Fitting a minibinder to an archaeal DUF2240 protein

The surface this binder covers belongs to an archaeal DUF2240 family protein, and it is built from helices and loops. One helical stretch displays D142, Y145, D146, E148, A149 and W150, then runs into a loop at A151 and P152. Nearby lie the loop from P84 to P88 and the charged residues D13, D16 and R110.

The target sequence is: MADTRDELAGVVDLFDGLARDELEQALVELAFKQGKEVEREAFAAEIERAVEAYYLVEAETDDDDGRDGDDSDRDAESVLVAGPAAFPTVPENGEDLPHILDVPDRELDREGLGESVAERLREEARTIAAAGDAERARELLDVSYDLEAWAPVEADDVRETLDRAFE

The 86-residue starting binder is: SISEEVKELLRRAREIARSGGSDEAIEALVEEYYRKLRGSRRALDEVKDAARYYYALIYETKDPEEKEIYRIIYLILFMLARKLRR

Computed backbone of the complex, before any changes:
């Protein structure tokens, strides 16, 4: 049985990345095909839990260098992609979604993505180690290994930081 | 040798992927190579290197059939890497 977060990553992966509102709309369409009730706030909460768990990560588009100062909607172009913790798994009926949704083609900066996620993980590890939160530290340890299988980065420093949460 | 075992793993993973990547075939290959490679840090490192290579190929490739082959190979390597690190 596939993890819900793996299925979120699978839906995102069908499009090579989706903004949050696009992923919410994809889940709405999927729920209709499955005969389920649609609760957008619940979908948004599931997406944020998947982001917190590194099943989804944020990527920048190549055009996302920004022309200075003229568009306050820049965050709407923050794109989610499958993260290091996920086994992206297309849910039943999900394979039809690219024929239903009108999602813009995007070029993502995947070359910088591994280092961006590693830096996010380093900062979170420092916070968790300072708090002594051993349960979260164990979760982040697992993410650190997944990250090294997902991108060409080294996470030994993350694991050294997290070890302090267990002292 | 570990390198020869990983090369054979990759050859068999590609065969499974070209045959459609049934869950049963994937799980069987992962379990077989877990048994062969468990306890070897070098094997874990090589499997992780291969996983990173195929993950990158998924997103560099535009052909849907090739993309799906790379996804299945990556899935096998990722599942195996998770088992080997324990």
């Amino acid at each position: 049985m596939a993890d819900t977060r793996d299925e979120l990553a699978g839906v995102v992966d069908l499009f090579d990345g989706l903004a949050r509102d696009e992923l919410e709309q994809a889940l709405v369409e999927l729920a209709f095909k499955q005969g389920k009730e649609v609760e957008r706030e619940a979908f948004a909460a599931e997406i944020e839990r998947a982001v917190e768990a590194y099943y989804l990560v944020e990527a920048e588009t190549d055009d996302d260098d920004g022309r200075d100062g003229d568009d306050s909607d820049r965050d709407a172009e923050s794109v989610l992609v499958a993260g290091p913790a996920a086994f992206p798994t297309v849910p039943e009926n999900g394979e039809d979604l690219p024929h239903i949704l009108d999602v813009p083609d995007r070029e993502l900066d995947r070359e910088g993505l591994g280092e961006s996620v590693a830096e996010r993980l380093r900062e979170e590890a420092r916070t968790i180690a300072a708090a002594g939160d051993a349960e979260r530290a164990r979760e982040l340890l697992d993410v650190s290994y997944d990250l090294e299988a997902w991108a060409p980065v080294e996470a030994d420093d993350v694991r050294e930081t997290l070890d302090r949460a267990f002292e | 040798s570990i390198s020869e075992e990983v090369k054979e793993l990759l050859r068999r993973a590609r065969e499974i992927a070209r045959s459609g990547g049934s869950d049963e075939a994937i799980e069987a290959l992962v379990e077989e190579y877990y048994r062969k490679l468990r306890g070897s840090r070098r094997a874990l490192d090589e499997v992780k290197d291969a996983a990173r290579y195929y993950y990158a190929l998924i997103y560099e490739t535009k052909d849907p059939e090739e993309k799906e082959i790379y996804r299945i190979i990556y899935l096998i390597l990722f599942m195996l890497a998770r088992k080997l690190r324990r």

Every structure here, and every gain, loss or tie, is a computational estimate rather than a measurement. Each variant is made from the running best and compared with it. Mutations are always in the binder.

What is the predicted effect of K48V on binding? Improvement. The starting design has no dependable placement on the target, whereas the variant settles with V48, in its third helix, against the target's A149. A compact nonpolar side chain plausibly suits that alanine, though there are no earlier contacts to compare. This becomes the running best.

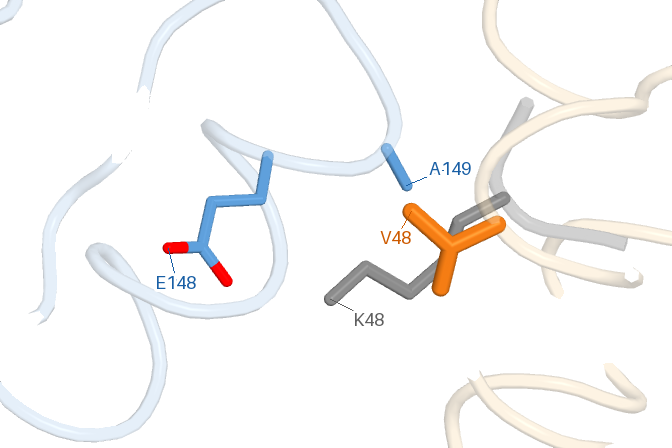
K48V beside the target's E148 and A149, with the old side chain in gray, the new one in orange and target residues in blue. Here and below, any dashes link polar atoms that lie close in one sampled model; the text follows the consensus of the predictions, so the two can differ.

Should we expect A51I with Y74M to leave binding intact, or change it? Change it, much for the worse, with no reliable complex predicted. A51 in the third helix grazes the target's A149, and Y74 in the fourth brushes A149 and W150. Isoleucine may crowd the space alanine occupies, but either mutation could be responsible. Both are dropped.

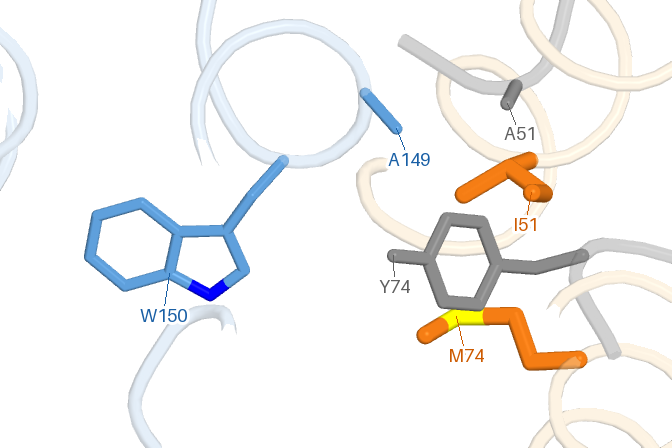
A51I and Y74M with the target's A149 and W150.

After R71K and R85D, is the binder predicted to hold on more or less tightly? Far less, and its placement becomes uncertain. In the fourth helix, R71 hydrogen-bonds to the backbone of the target's P88. R85 forms salt bridges with the target's D142 and D146, bonds to the D142 backbone and leans on Y145. Aspartate would face those acids with like charge, a likely problem, though R71K may contribute. Neither is kept.

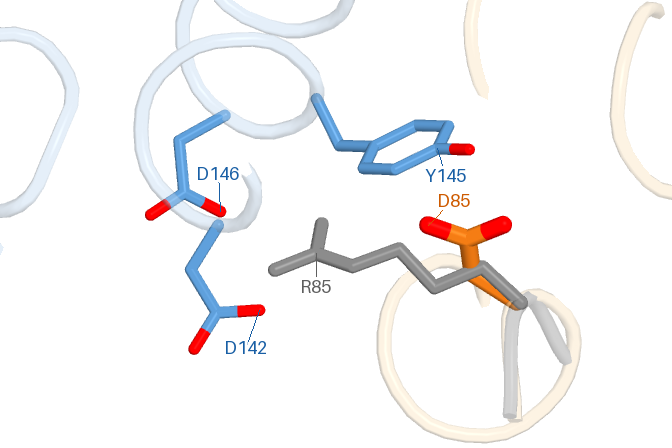
R85D, overlaid on the earlier design's pose, with the target's D142, Y145 and D146.

What verdict sums up the modelled effect of R85K? Decline, and a steep one, leaving no trustworthy pose. Lysine keeps the positive charge, so charge alone seems insufficient. Arginine's flat guanidinium group offers several hydrogen bonds, which may let it span the target's D142 and D146 while resting against Y145. R85 stays.

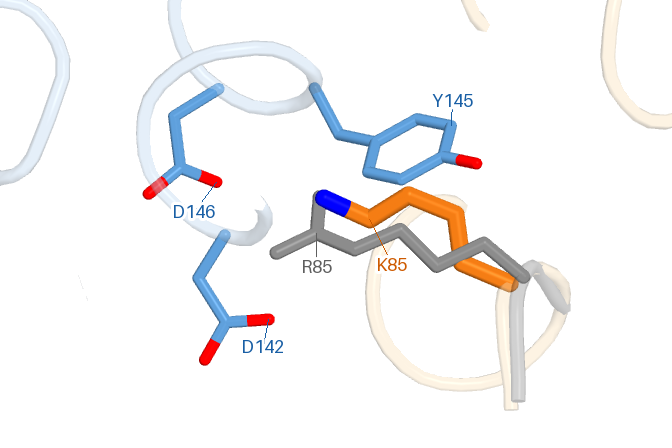
R85K, overlaid on the earlier design's pose, with the target's D142, Y145 and D146.

Is Y59L with L75Y expected to preserve binding, or alter it? Alter it, greatly for the worse, and the model no longer settles on a complex. Y59, in the third helix, hydrogen-bonds to the target's D13 and lies against R110, while L75, in the fourth, meets the target's F87. Leucine cannot make that hydrogen bond, and tyrosine may be too bulky beside F87. The two effects cannot be separated, and the pair is discarded.

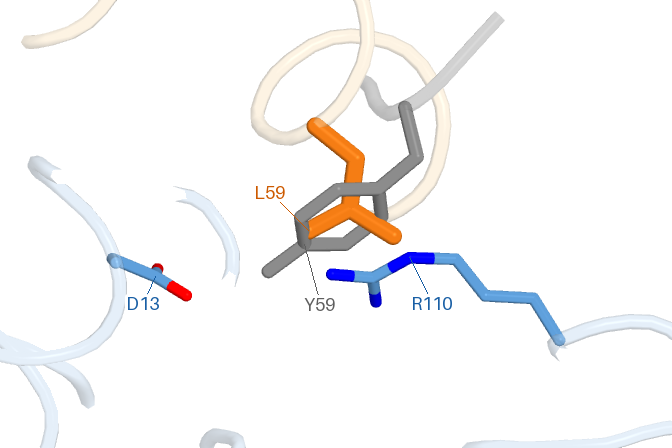
Y59L with the target's D13 and R110.

With Y74F and R85Y, does predicted binding strengthen or weaken? It weakens sharply, again without a credible pose. Position 74 loses only a hydroxyl from a side chain with faint contacts, but position 85 loses the charge that pairs with the target's D142 and D146. That makes R85Y the likelier cause. The running best stands.

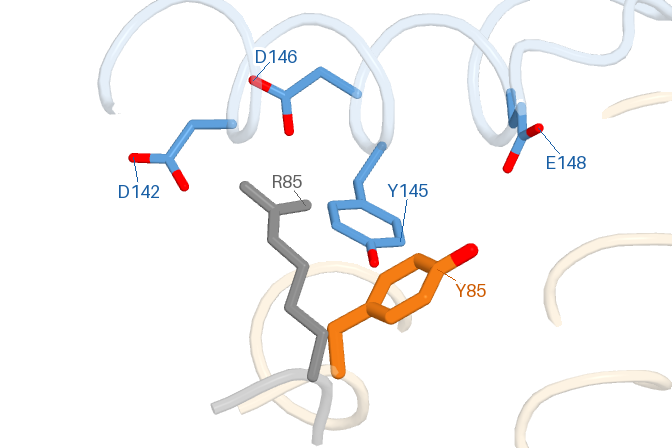
R85Y with the target's D142, Y145, D146 and E148.

What predicted change does F78W bring? None, or nearly so. F78, in the fourth helix, rests against the target's D146, while tryptophan only skims P84, A85 and D146. The larger ring appears to be accommodated without finding a snug fit, and it is not adopted.

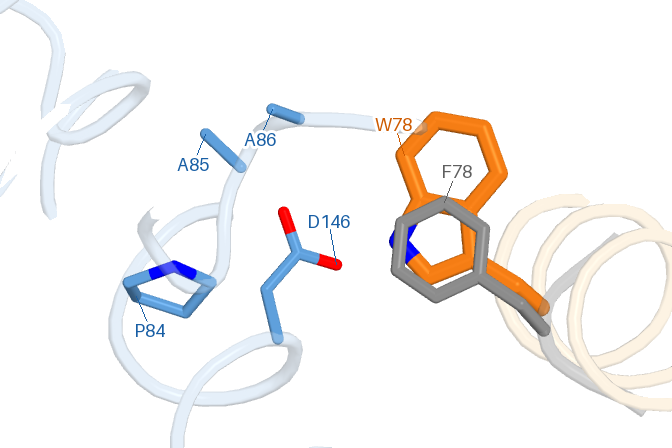
F78W with the target's P84, A85, A86 and D146.

Should I16V with A81F leave modelled binding as it is, or shift it? Shift it, for the better. Position 16, in the first helix, has no lasting contact with the target before or after. A81, in the fourth, has none either, but phenylalanine reaches the target's D146 and A149. The binder's F78 also gains contact with A86, and its R85 nestles against D142. The new ring probably fills a gap, although I16V could help indirectly. Both are carried forward.

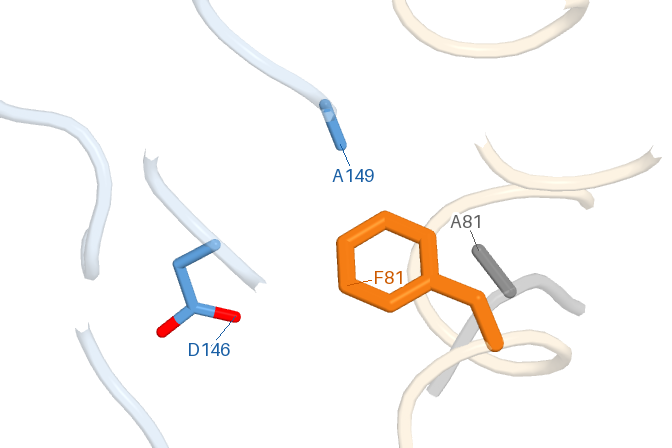
A81F with the target's D146 and A149.

After R82H, is the predicted grip tighter or looser? Much looser, with no convincing docking. From the fourth helix, R82 links two parts of the target, hydrogen-bonding to the backbone of A85 and forming a salt bridge with D146. Histidine is shorter and mostly neutral, so it probably cannot do both jobs. R82 is retained.

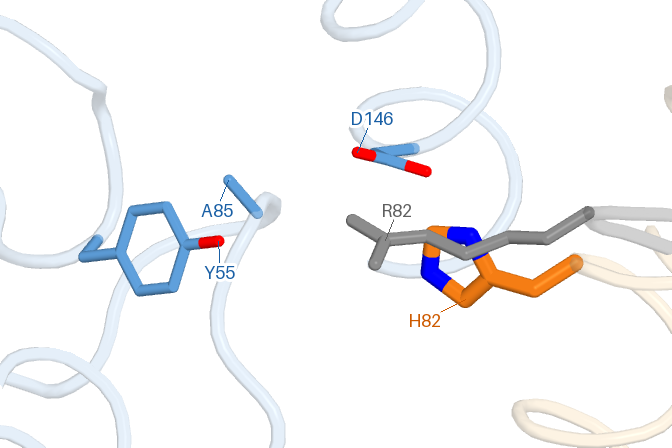
R82H with the target's Y55, A85 and D146.

Which word describes the computed effect of R82Y? Decline, a large one, and the pose is again unresolved. Tyrosine reaches farther than histidine and can donate a hydrogen bond, but it cannot form a salt bridge with the target's D146. Together, the two substitutions suggest a need for a long, positively charged side chain, so arginine remains.

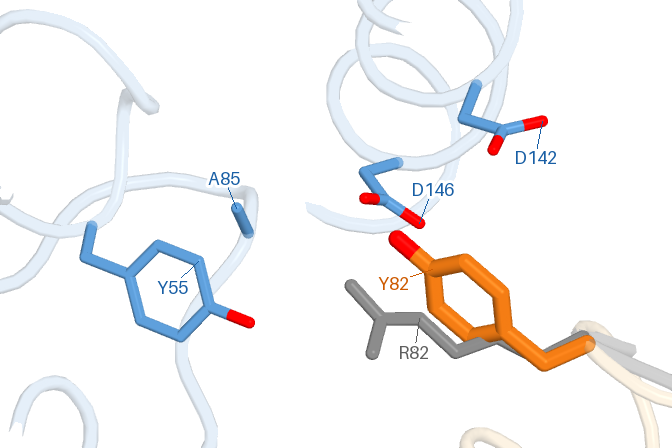
R82Y, overlaid on the earlier design's pose, with the target's Y55, A85, D142 and D146.

Should we expect Y55N to preserve binding, or change it? Change it, for the better. The binder's Y55, in the third helix, lies against the target's W150 and hydrogen-bonds to it. Asparagine gives up that packing and bonds to the W150 backbone. A short amide may fit more comfortably here, though the contacts alone do not explain the gain. This is the new running best.

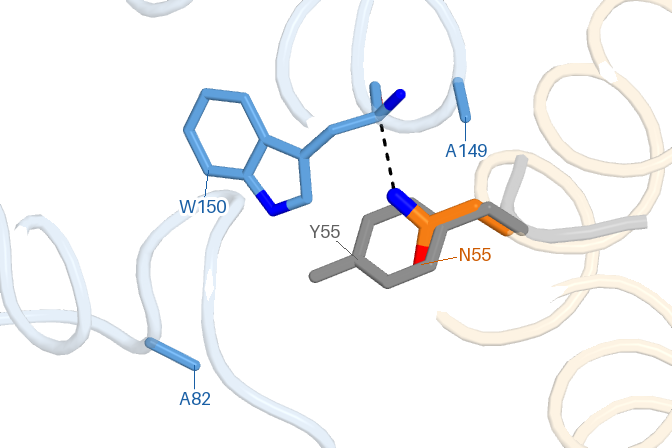
The binder's Y55N with the target's A82, A149 and W150.

After Y74I and R85Y, is binding predicted to be stronger or weaker? Weaker, though the complex holds its shape. Y74 by now rests against the target's F87, which isoleucine only grazes. Y85 hydrogen-bonds to the target's D142 and touches Y145, but both of arginine's salt bridges are gone. The binder's N55 also moves its backbone bond from W150 to A149. Lost charge pairing and looser packing could each matter, and neither mutation is kept.

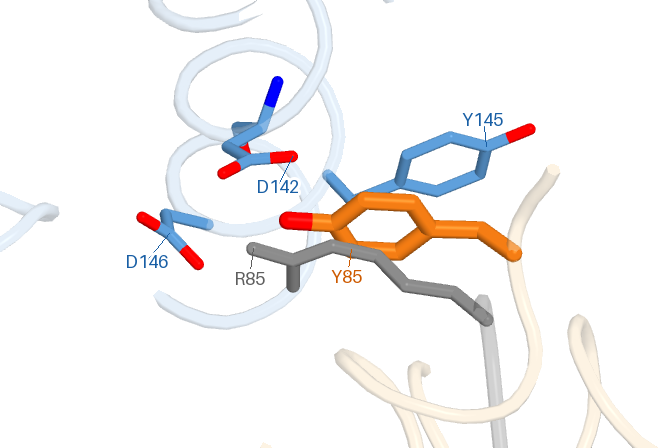
R85Y with the target's D142, Y145 and D146.

What is the predicted consequence of V48R with R52E? Improvement. R48 touches the target's E148 and A149, as valine does. E52, also in the third helix, loses arginine's hydrogen bonds to the backbone of E148 and A151, but keeps the backbone-to-backbone bond with A149 and the packing against A151 and P152. Elsewhere, the binder's K67 gains a salt bridge with D16 and F78 regains D146, while F81 leaves D146 and R85 packs less closely with D142. The benefit may come from a small repositioning and cannot be assigned to either mutation. Both go forward.

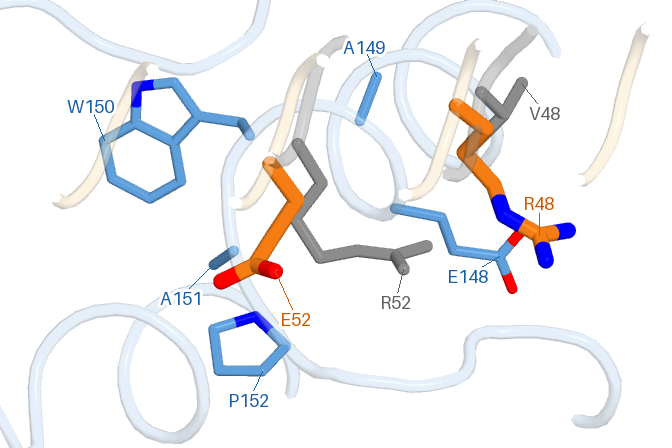
R52E and V48R with the target's E148, A149, W150, A151 and P152.

Is E52H expected to leave binding intact, or change it? Leave it about intact. Histidine keeps the same bond to the target's A149 and the contacts with A151 and P152, and adds a touch on W150. Because that bond uses the binder's backbone, the side chain may have some freedom. E52 stays.

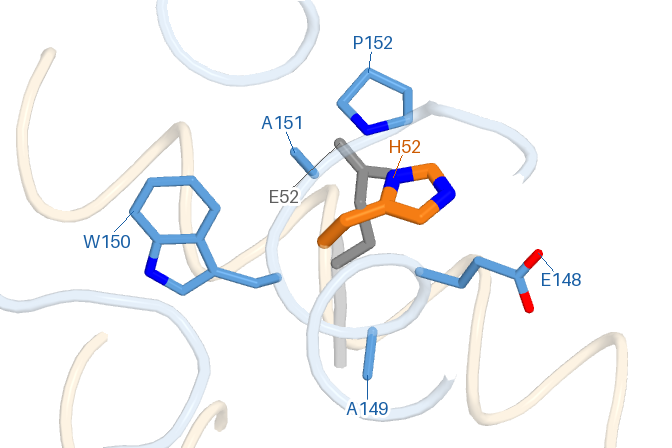
E52H with the target's E148, A149, W150, A151 and P152.

After F78L, does the modelled binder hold on more or less firmly? More firmly, it seems. F78 lies against the target's D146 and A149, whereas leucine meets F87, and the binder's Y59 gains contact with D16. Leucine joins the binder's L75 and M79 at that aromatic ring, plausibly a better home for a nonpolar side chain than the edge of an aspartate. The mutation is kept.

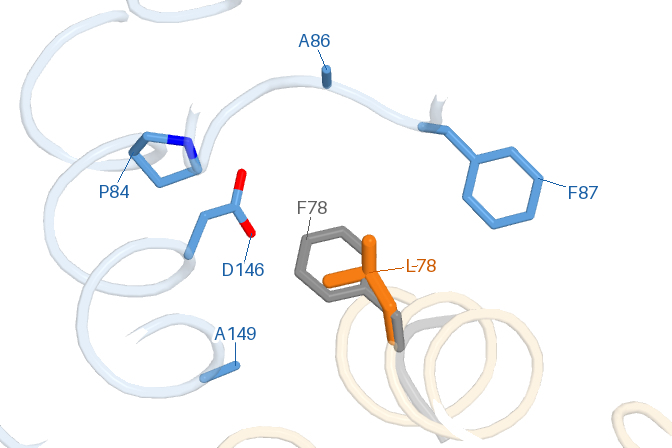
F78L with the target's P84, A86, F87, D146 and A149.

That variant is the overall best, with a confidently modelled interface and far better predicted binding than the start. It carries I16V, K48R (by way of valine), R52E, Y55N, F78L and A81F.

Its sequence is: SISEEVKELLRRAREVARSGGSDEAIEALVEEYYRKLRGSRRALDEVRDAAEYYNALIYETKDPEEKEIYRIIYLILLMLFRKLRR

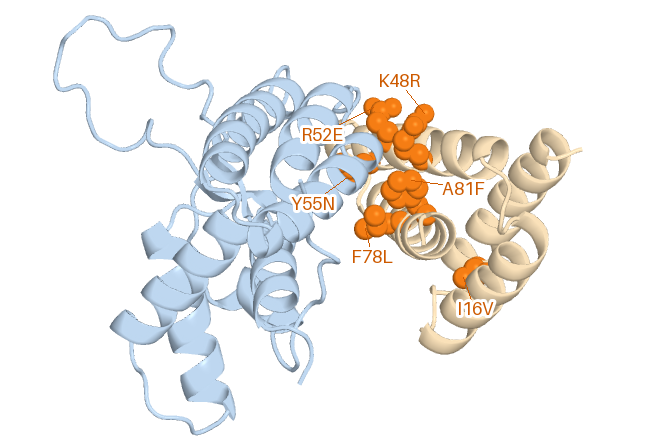
The whole final complex, with the target in pale blue, the binder in pale orange and side chains that differ from the start as orange spheres.

The predictions favor a binder that meets this target with its third and fourth helices. Arginines at 82 and 85 pair with the target's D146 and D142. Nonpolar L75, L78 and M79 gather around the target's F87, and an aromatic ring at 81 covers Y145 and A149. In the third helix, R48 and a small A51 sit by the target's A149, position 52 bonds to it through the backbone and accepts glutamate or histidine, and asparagine at 55 bonds to the W150 backbone. The binder's Y59, K67 and R71 supply polar contacts to the target's D13 and D16.

The predictions most clearly disfavor replacing R82 or R85, even with lysine at 85, and extra bulk at 78 brings no benefit. Changes at 51, 59, 71, 74 and 75 fare poorly too, but only paired variants test them, so those cautions are less certain.